# Nanobody mutations against a DUF306 domain-containing protein

The target is a DUF306 domain-containing protein from Pseudomonadota.

Target sequence: MFNRTAKLTGMMILALMLTGCVSSGGIDPAVGNWNVVAVSALGTDEQTIVINNDMTGLLKAQGQDFTLRNVVSDSGALTFDVTFSIQGIDISAKFMGAIDGDAIKGELVTQFGNASVTGSRES

Starting nanobody, numbered sequentially along its chain: QVQLQESGGGLVQAGGSLRLSCAASGSDVSDDDVGWYRQAPGKQREFVAISFPGRTVYAGSVKGRFTISRDNAKNTVYLQMNSLEPEDTAVYYCNVMRPDDDYWGQGTQVTVSA

Predicted complex (target, then binder):
Amino acid sequence: MFNRTAKLTGMMILALMLTGCVSSGGIDPAVGNWNVVAVSALGTDEQTIVINNDMTGLLKAQGQDFTLRNVVSDSGALTFDVTFSIQGIDISAKFMGAIDGDAIKGELVTQFGNASVTGSRES
Amino acid sequence: QVQLQESGGGLVQAGGSLRLSCAASGSDVSDDDVGWYRQAPGKQREFVAISFPGRTVYAGSVKGRFTISRDNAKNTVYLQMNSLEPEDTAVYYCNVMRPDDDYWGQGTQVTVSA
Repeated sequence: MFNRTAKLTGMMILALMLTGCVSSGGIDPAVGNWNVVAVSALGTDEQTIVINNDMTGLLKAQGQDFTLRNVVSDSGALTFDVTFSIQGIDISAKFMGAIDGDAIKGELVTQFGNASVTGSRES
Repeated sequence: QVQLQESGGGLVQAGGSLRLSCAASGSDVSDDDVGWYRQAPGKQREFVAISFPGRTVYAGSVKGRFTISRDNAKNTVYLQMNSLEPEDTAVYYCNVMRPDDDYWGQGTQVTVSA
């Protein structure tokens, strides 16, 4: 834990967070904060997806932050893995979807069911 | 209140083509983002393509081979699938996701033989 300096250093590279899109050469279109709604058999949940320039990120849901893994953005296709904790049970999920400009849409897929995700870039 | 019905699936040899149709009724979907997803036996459902107003985004595995088009007068979205591979074998679903509503068709089977 305390001797994991390389992980902390990698995590703490703060991407320059630009408001609005940067269209040439600098920042992946997936980078930013995304306000989304997840619709599943459990109901509707408002969440925030944060994608950083180094392809790290967070899913903010239910007042908690969950670290994203394996974030890949390629020509508007976006995928990542995340593990939720619900009532002490870990649920592994994969997001598979797409972004275009300020729009995001896709699915969070788990072994227990899927959630449809729609949303937009924050500001 | 939106009903979606896929059609056009079938058996095709590798290298062949199919065109899938997603006919919408109950509501006009010309201003919606319409997506195509697929699910092979024993696998998770995966994204194939999503048509946004400005452009269509394709999964890497189908990019260059699949194309979405629309006929808004018929309230219908198409998925043209070319250069089909056995790995494309799946049930294909069209989808309209609105913020509070999630609409899926029943699916159409595509089977690609070697």

All structures and effects below come from computational prediction, and real binding may differ.

## D33->P

Q: What does D33->P in CDR1 do to the starting design, the initial baseline?

A: Predicted affinity is much lower. The binder's D33 rests against target K105 and forms a salt bridge with it, whereas the proline design cannot be placed reliably on the target. Proline removes the charge and constrains the backbone, and either could be responsible. The baseline is unchanged.

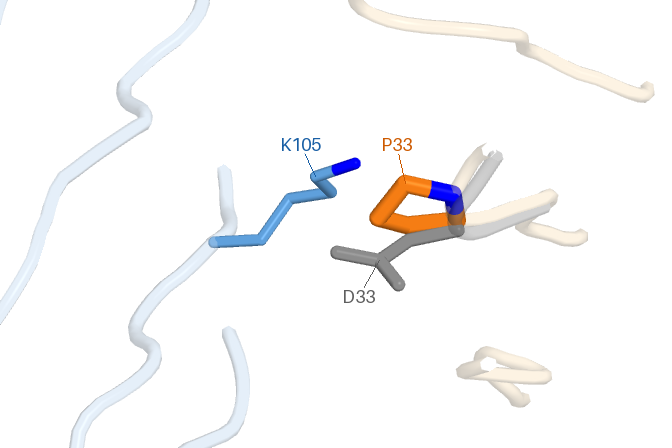
D33->P overlaid on the baseline pose beside target K105, with the old side chain gray, the new one orange and target residues blue. Each close-up shows one of several predicted models, with close polar atoms joined by dashes; the discussion ignores those that don't recur across predictions.

## D33->Q/R55->T/D102->T

Q: How does D33->Q/R55->T/D102->T, with a mutation in each CDR, compare with the baseline?

A: It has far lower predicted affinity. In the baseline, binder D33 and R55 form salt bridges with target K105 and D100 respectively, and binder D102 hydrogen-bonds to target S116. Neutral replacements cannot make those salt bridges, but the new pose is uncertain and no single mutation can be blamed. None is kept.

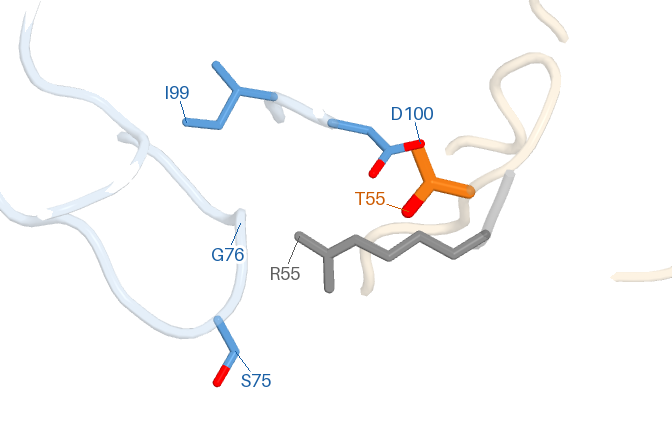
R55->T overlaid on the baseline pose, with target S75, G76, I99 and D100.

## R98->L

Q: What happens with R98->L in CDR3?

A: Predicted affinity is higher, and this design becomes the baseline. Both arginine and leucine only graze target T118, so the contacts do not explain the gain. Removing an unpaired positive charge or altering the loop's preferred shape might help.

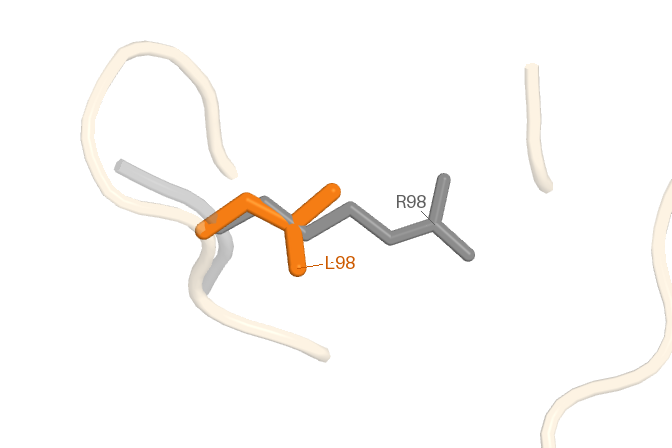
R98->L, with no target residue near enough to be drawn.

## F52->W/L98->Y/P99->R

Q: How does F52->W in CDR2 fare together with L98->Y/P99->R in CDR3?

A: Predicted affinity falls sharply, so the baseline stays. Binder F52 nestles among target A98, I99, D100, A103 and K105, while binder L98 and P99 only skim the surface near target T118. The mutant has no dependable pose. Tryptophan may be too large for the phenylalanine's site, though the CDR3 mutations could equally disturb their loop.

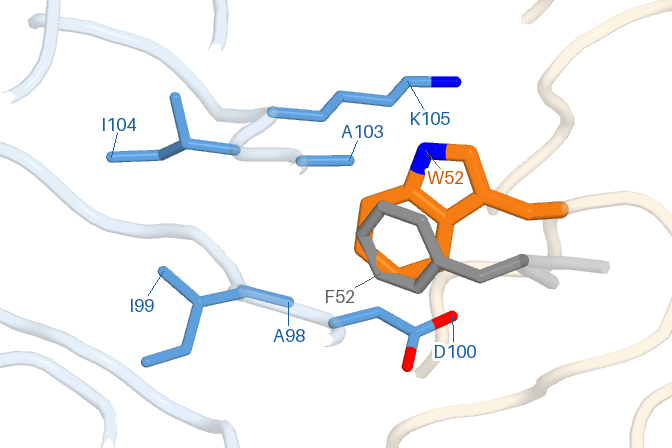
F52->W with target A98, I99, D100, A103, I104 and K105.

## V57->R

Q: What is the effect of V57->R in CDR2?

A: The result is a much lower predicted affinity. Binder V57 sits against target G76, A77 and A98, a patch of very small residues that suits a compact nonpolar partner. Arginine is probably too long and polar for it, although the mutant's placement is too uncertain to show a clash. The baseline keeps V57.

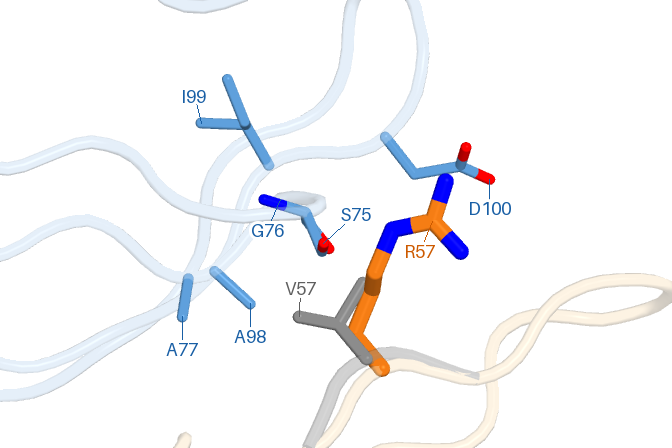
V57->R overlaid on the baseline pose, near target G76, A77 and A98.

## F52->R/M97->Q/D102->T

Q: Where does F52->R/M97->Q/D102->T stand against the baseline?

A: Its predicted affinity is far lower, and it is set aside. Besides replacing the CDR2 phenylalanine, it alters two CDR3 contacts. Binder M97 lies across target G106, S116 and T118 and makes a backbone hydrogen bond to target K105, while binder D102 bonds to target S116. No trustworthy complex emerges. Making two hydrophobic contacts polar is a plausible cause, but the threonine may also contribute.

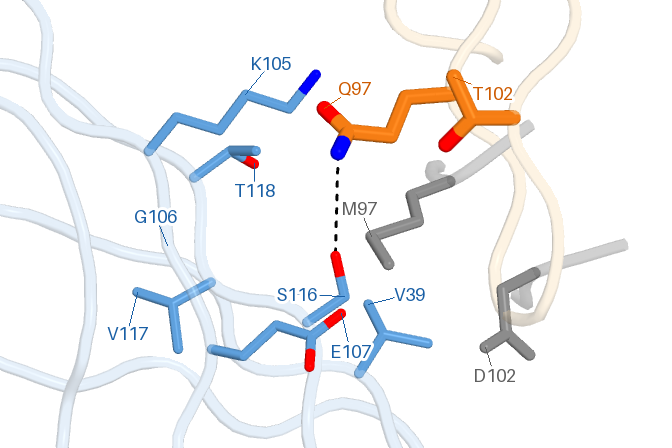
M97->Q and D102->T near target K105, G106, S116 and T118.

## R55->N/D101->A/D102->S

Q: What comes of combining R55->N in CDR2 with D101->A/D102->S in CDR3?

A: Predicted affinity rises, and all three mutations enter the baseline. Binder R55 has a salt bridge with target D100 and a hydrogen bond to the backbone of target S75. N55 gives up both and instead hydrogen-bonds to target D100. Binder D101 has no consistent contact, whereas A101 brushes target V39, and S102 retains the hydrogen bond to target S116.

Small neutral side chains thus seem sufficient at these sites, and they may cost less to pull out of water than charged ones. The gain belongs to the group as a whole.

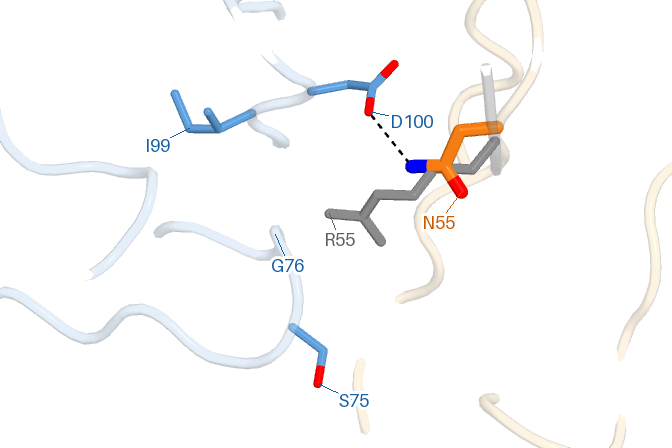
R55->N with target S75, G76, I99 and D100.

## S102->T

Q: What does S102->T in CDR3 change?

A: Predicted affinity drops steeply, and serine stays. Binder S102 hydrogen-bonds to target S116, but threonine merely touches it. Binder M97 also loses contact with target G106 and S116. New contacts, from binder Y37 to target E107 and from binder F52 and M97 to target K105, do not compensate.

Aspartate and serine both make the hydrogen bond, so threonine's branching methyl group may spoil the geometry. This could also contribute to the earlier results with T102.

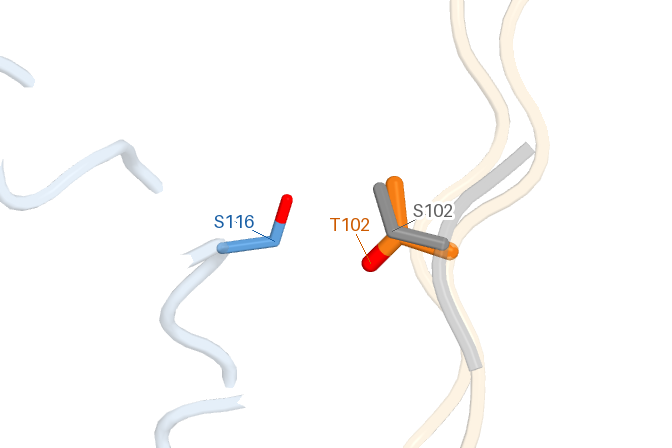
S102->T beside target S116.

## I50->V/N55->H/P99->N

Q: How does the design carrying I50->V/N55->H/P99->N perform?

A: It shows much lower predicted affinity and is not carried forward. In the baseline, CDR2 residue I50 touches target A98 and K105, N55 bonds to target D100, and CDR3 residue P99 lightly contacts target V37, V39 and T118. The mutations shorten the first, put a ring at the second and free the backbone at the third. With the pose unresolved, their effects cannot be separated.

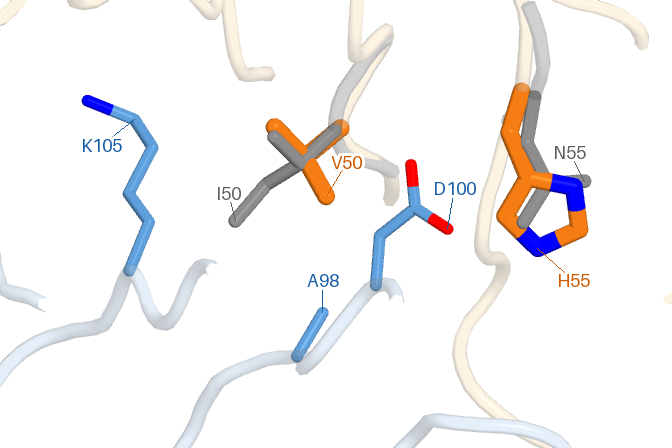
I50->V and N55->H with target A98, D100 and K105.

## V57->A/M97->H/D100->V

Q: What follows from V57->A in CDR2 with M97->H/D100->V in CDR3?

A: Predicted affinity is far below that of the baseline, which is retained. Alanine offers less surface than valine to target G76, A77 and A98, and histidine is stiffer and more polar than the methionine lying over target G106, S116 and T118. The binder's own D100 only grazes target V39 and T44. Poorer packing is a reasonable guess, but there is no reliable pose to check it against.

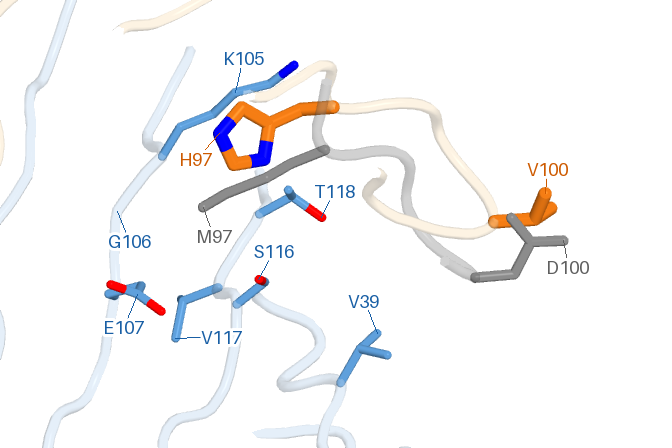
M97->H and D100->V overlaid on the baseline pose, near target V39, G106, S116 and T118.

## F52->Y

Q: What is the outcome of F52->Y in CDR2?

A: A large fall in predicted affinity follows, and F52 stays. In this baseline the binder's ring contacts target A98, D100 and A103. Tyrosine adds only a hydroxyl, yet the complex can no longer be modelled with confidence. The site may have little room for extra bulk or polarity, which would also fit the designs containing W52 and R52.

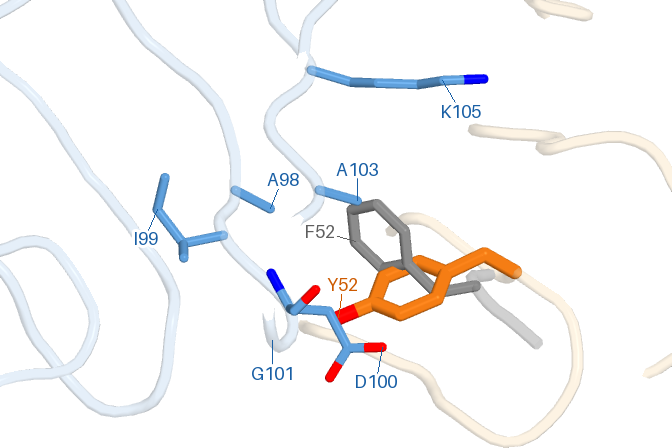
F52->Y overlaid on the baseline pose, near target A98, D100, A103 and K105.

## I50->D

Q: How does I50->D in CDR2 affect the design?

A: This design has higher predicted affinity and becomes the baseline. Isoleucine touches target A98 and K105; aspartate gives up A98 but stays against K105 and forms a salt bridge with it. Pairing the lysine's charge probably outweighs the lost hydrophobic contact.

The surroundings adjust too. Binder D33 trades its packing against target K105 for a backbone hydrogen bond to it, binder M97 loses its own backbone bond to that lysine, and framework Y37 gains contact with target G106 and E107.

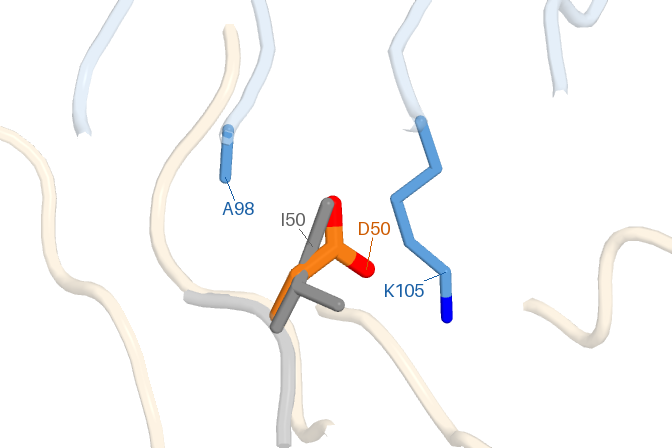
I50->D with target A98 and K105.

## D100->E

Q: What does D100->E in the binder's CDR3 do?

A: Predicted affinity is essentially unchanged, so the baseline keeps aspartate. The old side chain brushes target V39 and T44, and the new one only V39. A slightly longer acid at the rim of the interface appears to matter little.

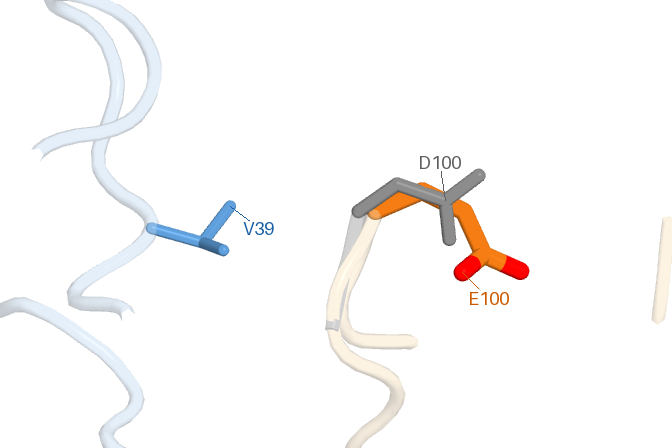
The binder's D100->E beside target V39.

## D33->I

Q: How does D33->I in CDR1 compare with the current baseline?

A: Predicted affinity is much lower, with no credible pose, and D33 is retained. Its contact here is a backbone hydrogen bond to target K105, which isoleucine could in principle also make, so that contact alone does not explain the loss. Taken with the proline and glutamine designs, the result suggests that aspartate supports the local shape or supplies useful negative charge near the lysine.

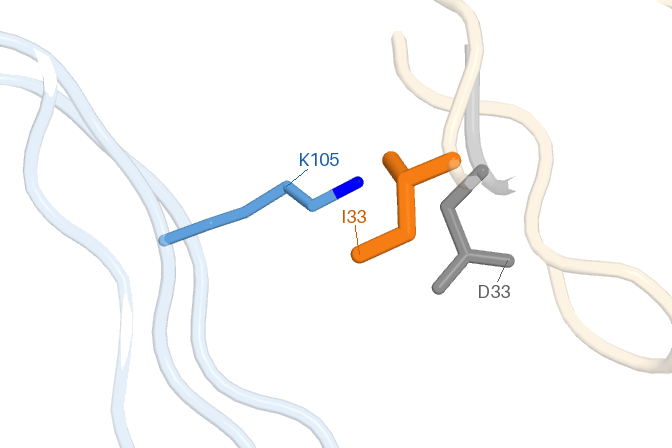
D33->I overlaid on the baseline pose beside target K105.

## Y58->R/M97->F/D100->Y

Q: What happens when Y58->R in CDR2 joins M97->F/D100->Y in CDR3?

A: The design has far lower predicted affinity and is dropped. The nanobody adopts a different pose. Binder M97 covers target G106, S116 and T118, but F97 lands on target A98, D100, A103 and K105, the patch that binder F52 occupies in the baseline. Binder position 58 shifts from grazing target A77 to grazing target V37, and binder Y100 makes no lasting contact. These differences reflect movement of the whole nanobody and do not single out one mutation.

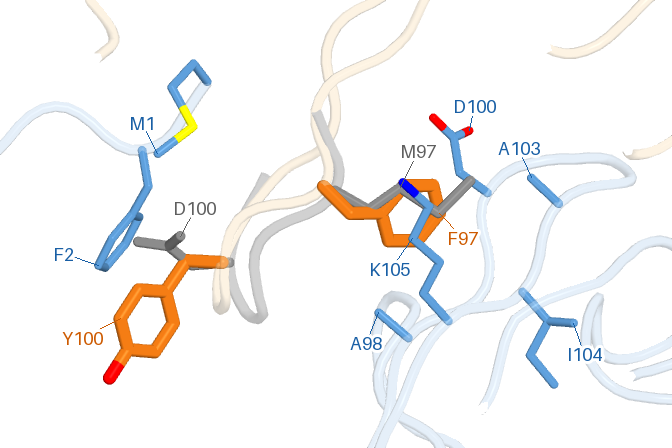
M97->F and D100->Y, with the baseline binder overlaid on the new pose, near target A98, D100, A103 and K105.

## D50->I/N55->R/L98->R

Q: What is the effect of D50->I/N55->R/L98->R, which restores three starting residues?

A: Predicted affinity is lower, and the baseline stands. Binder I50 regains contact with target A98 but forfeits the salt bridge to target K105. Binder R55 recovers its salt bridge with target D100 and its bond to the backbone of target S75, while binder R98 only skims target T118. The backbone bond to target K105 passes from binder D33 back to M97, and binder Y37 loses target G106.

The result agrees with the separate gains from I50->D and R98->L, but leaves the individual value of N55 open.

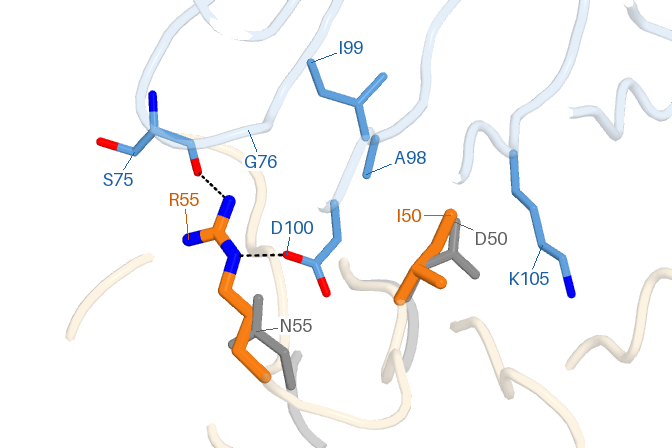
N55->R and D50->I with target S75, A98, D100 and K105.

## The final design

The best design overall carries I50->D/R55->N/R98->L/D101->A/D102->S. Its predicted affinity is much higher than that of the starting nanobody, and its interface is modelled with confidence.

Final sequence: QVQLQESGGGLVQAGGSLRLSCAASGSDVSDDDVGWYRQAPGKQREFVADSFPGNTVYAGSVKGRFTISRDNAKNTVYLQMNSLEPEDTAVYYCNVMLPDASYWGQGTQVTVSA

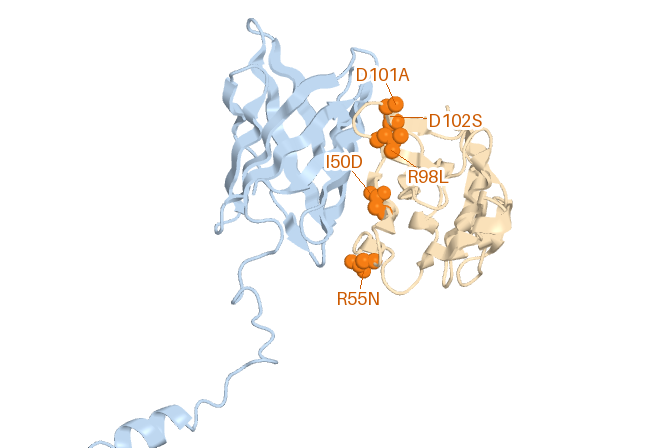
The final complex, with the target pale blue, the binder pale orange and side chains that differ from the start as orange spheres.

## What the predictions favor

The predictions favor a binder that surrounds target K105 on a surface made mostly of strands. Binder D50 supplies a salt bridge, while D33 and S51 make backbone hydrogen bonds. Aspartate is the preferred residue at both 33 and 50.

Beside these, the target calls for closely fitting nonpolar side chains: binder F52 against target A98, I99 and A103, V57 against target G76 and A98, and probably a flexible M97 across target G106, S116 and T118, although M97 is only ever replaced in combination. Small polar residues serve at binder 55 and 102, where asparagine bonds to target D100 and serine to target S116. At the rim, leucine is favored over arginine at binder 98, alanine is accommodated at 101, and either acid suits 100.

The framework also carries part of the interface, though it is never mutated here. Binder E46 and F47 cover target M96, with F47 reaching G97 and A98. Binder Y37, R45 and W104 gather around target E107, with R45 forming a salt bridge, while binder Q44 touches target V109 and K63 bonds to target S75.

The clearest things to avoid in the binder are proline or isoleucine at 33, tyrosine at 52, arginine at 57 and threonine at 102, each of which sharply lowers predicted affinity on its own.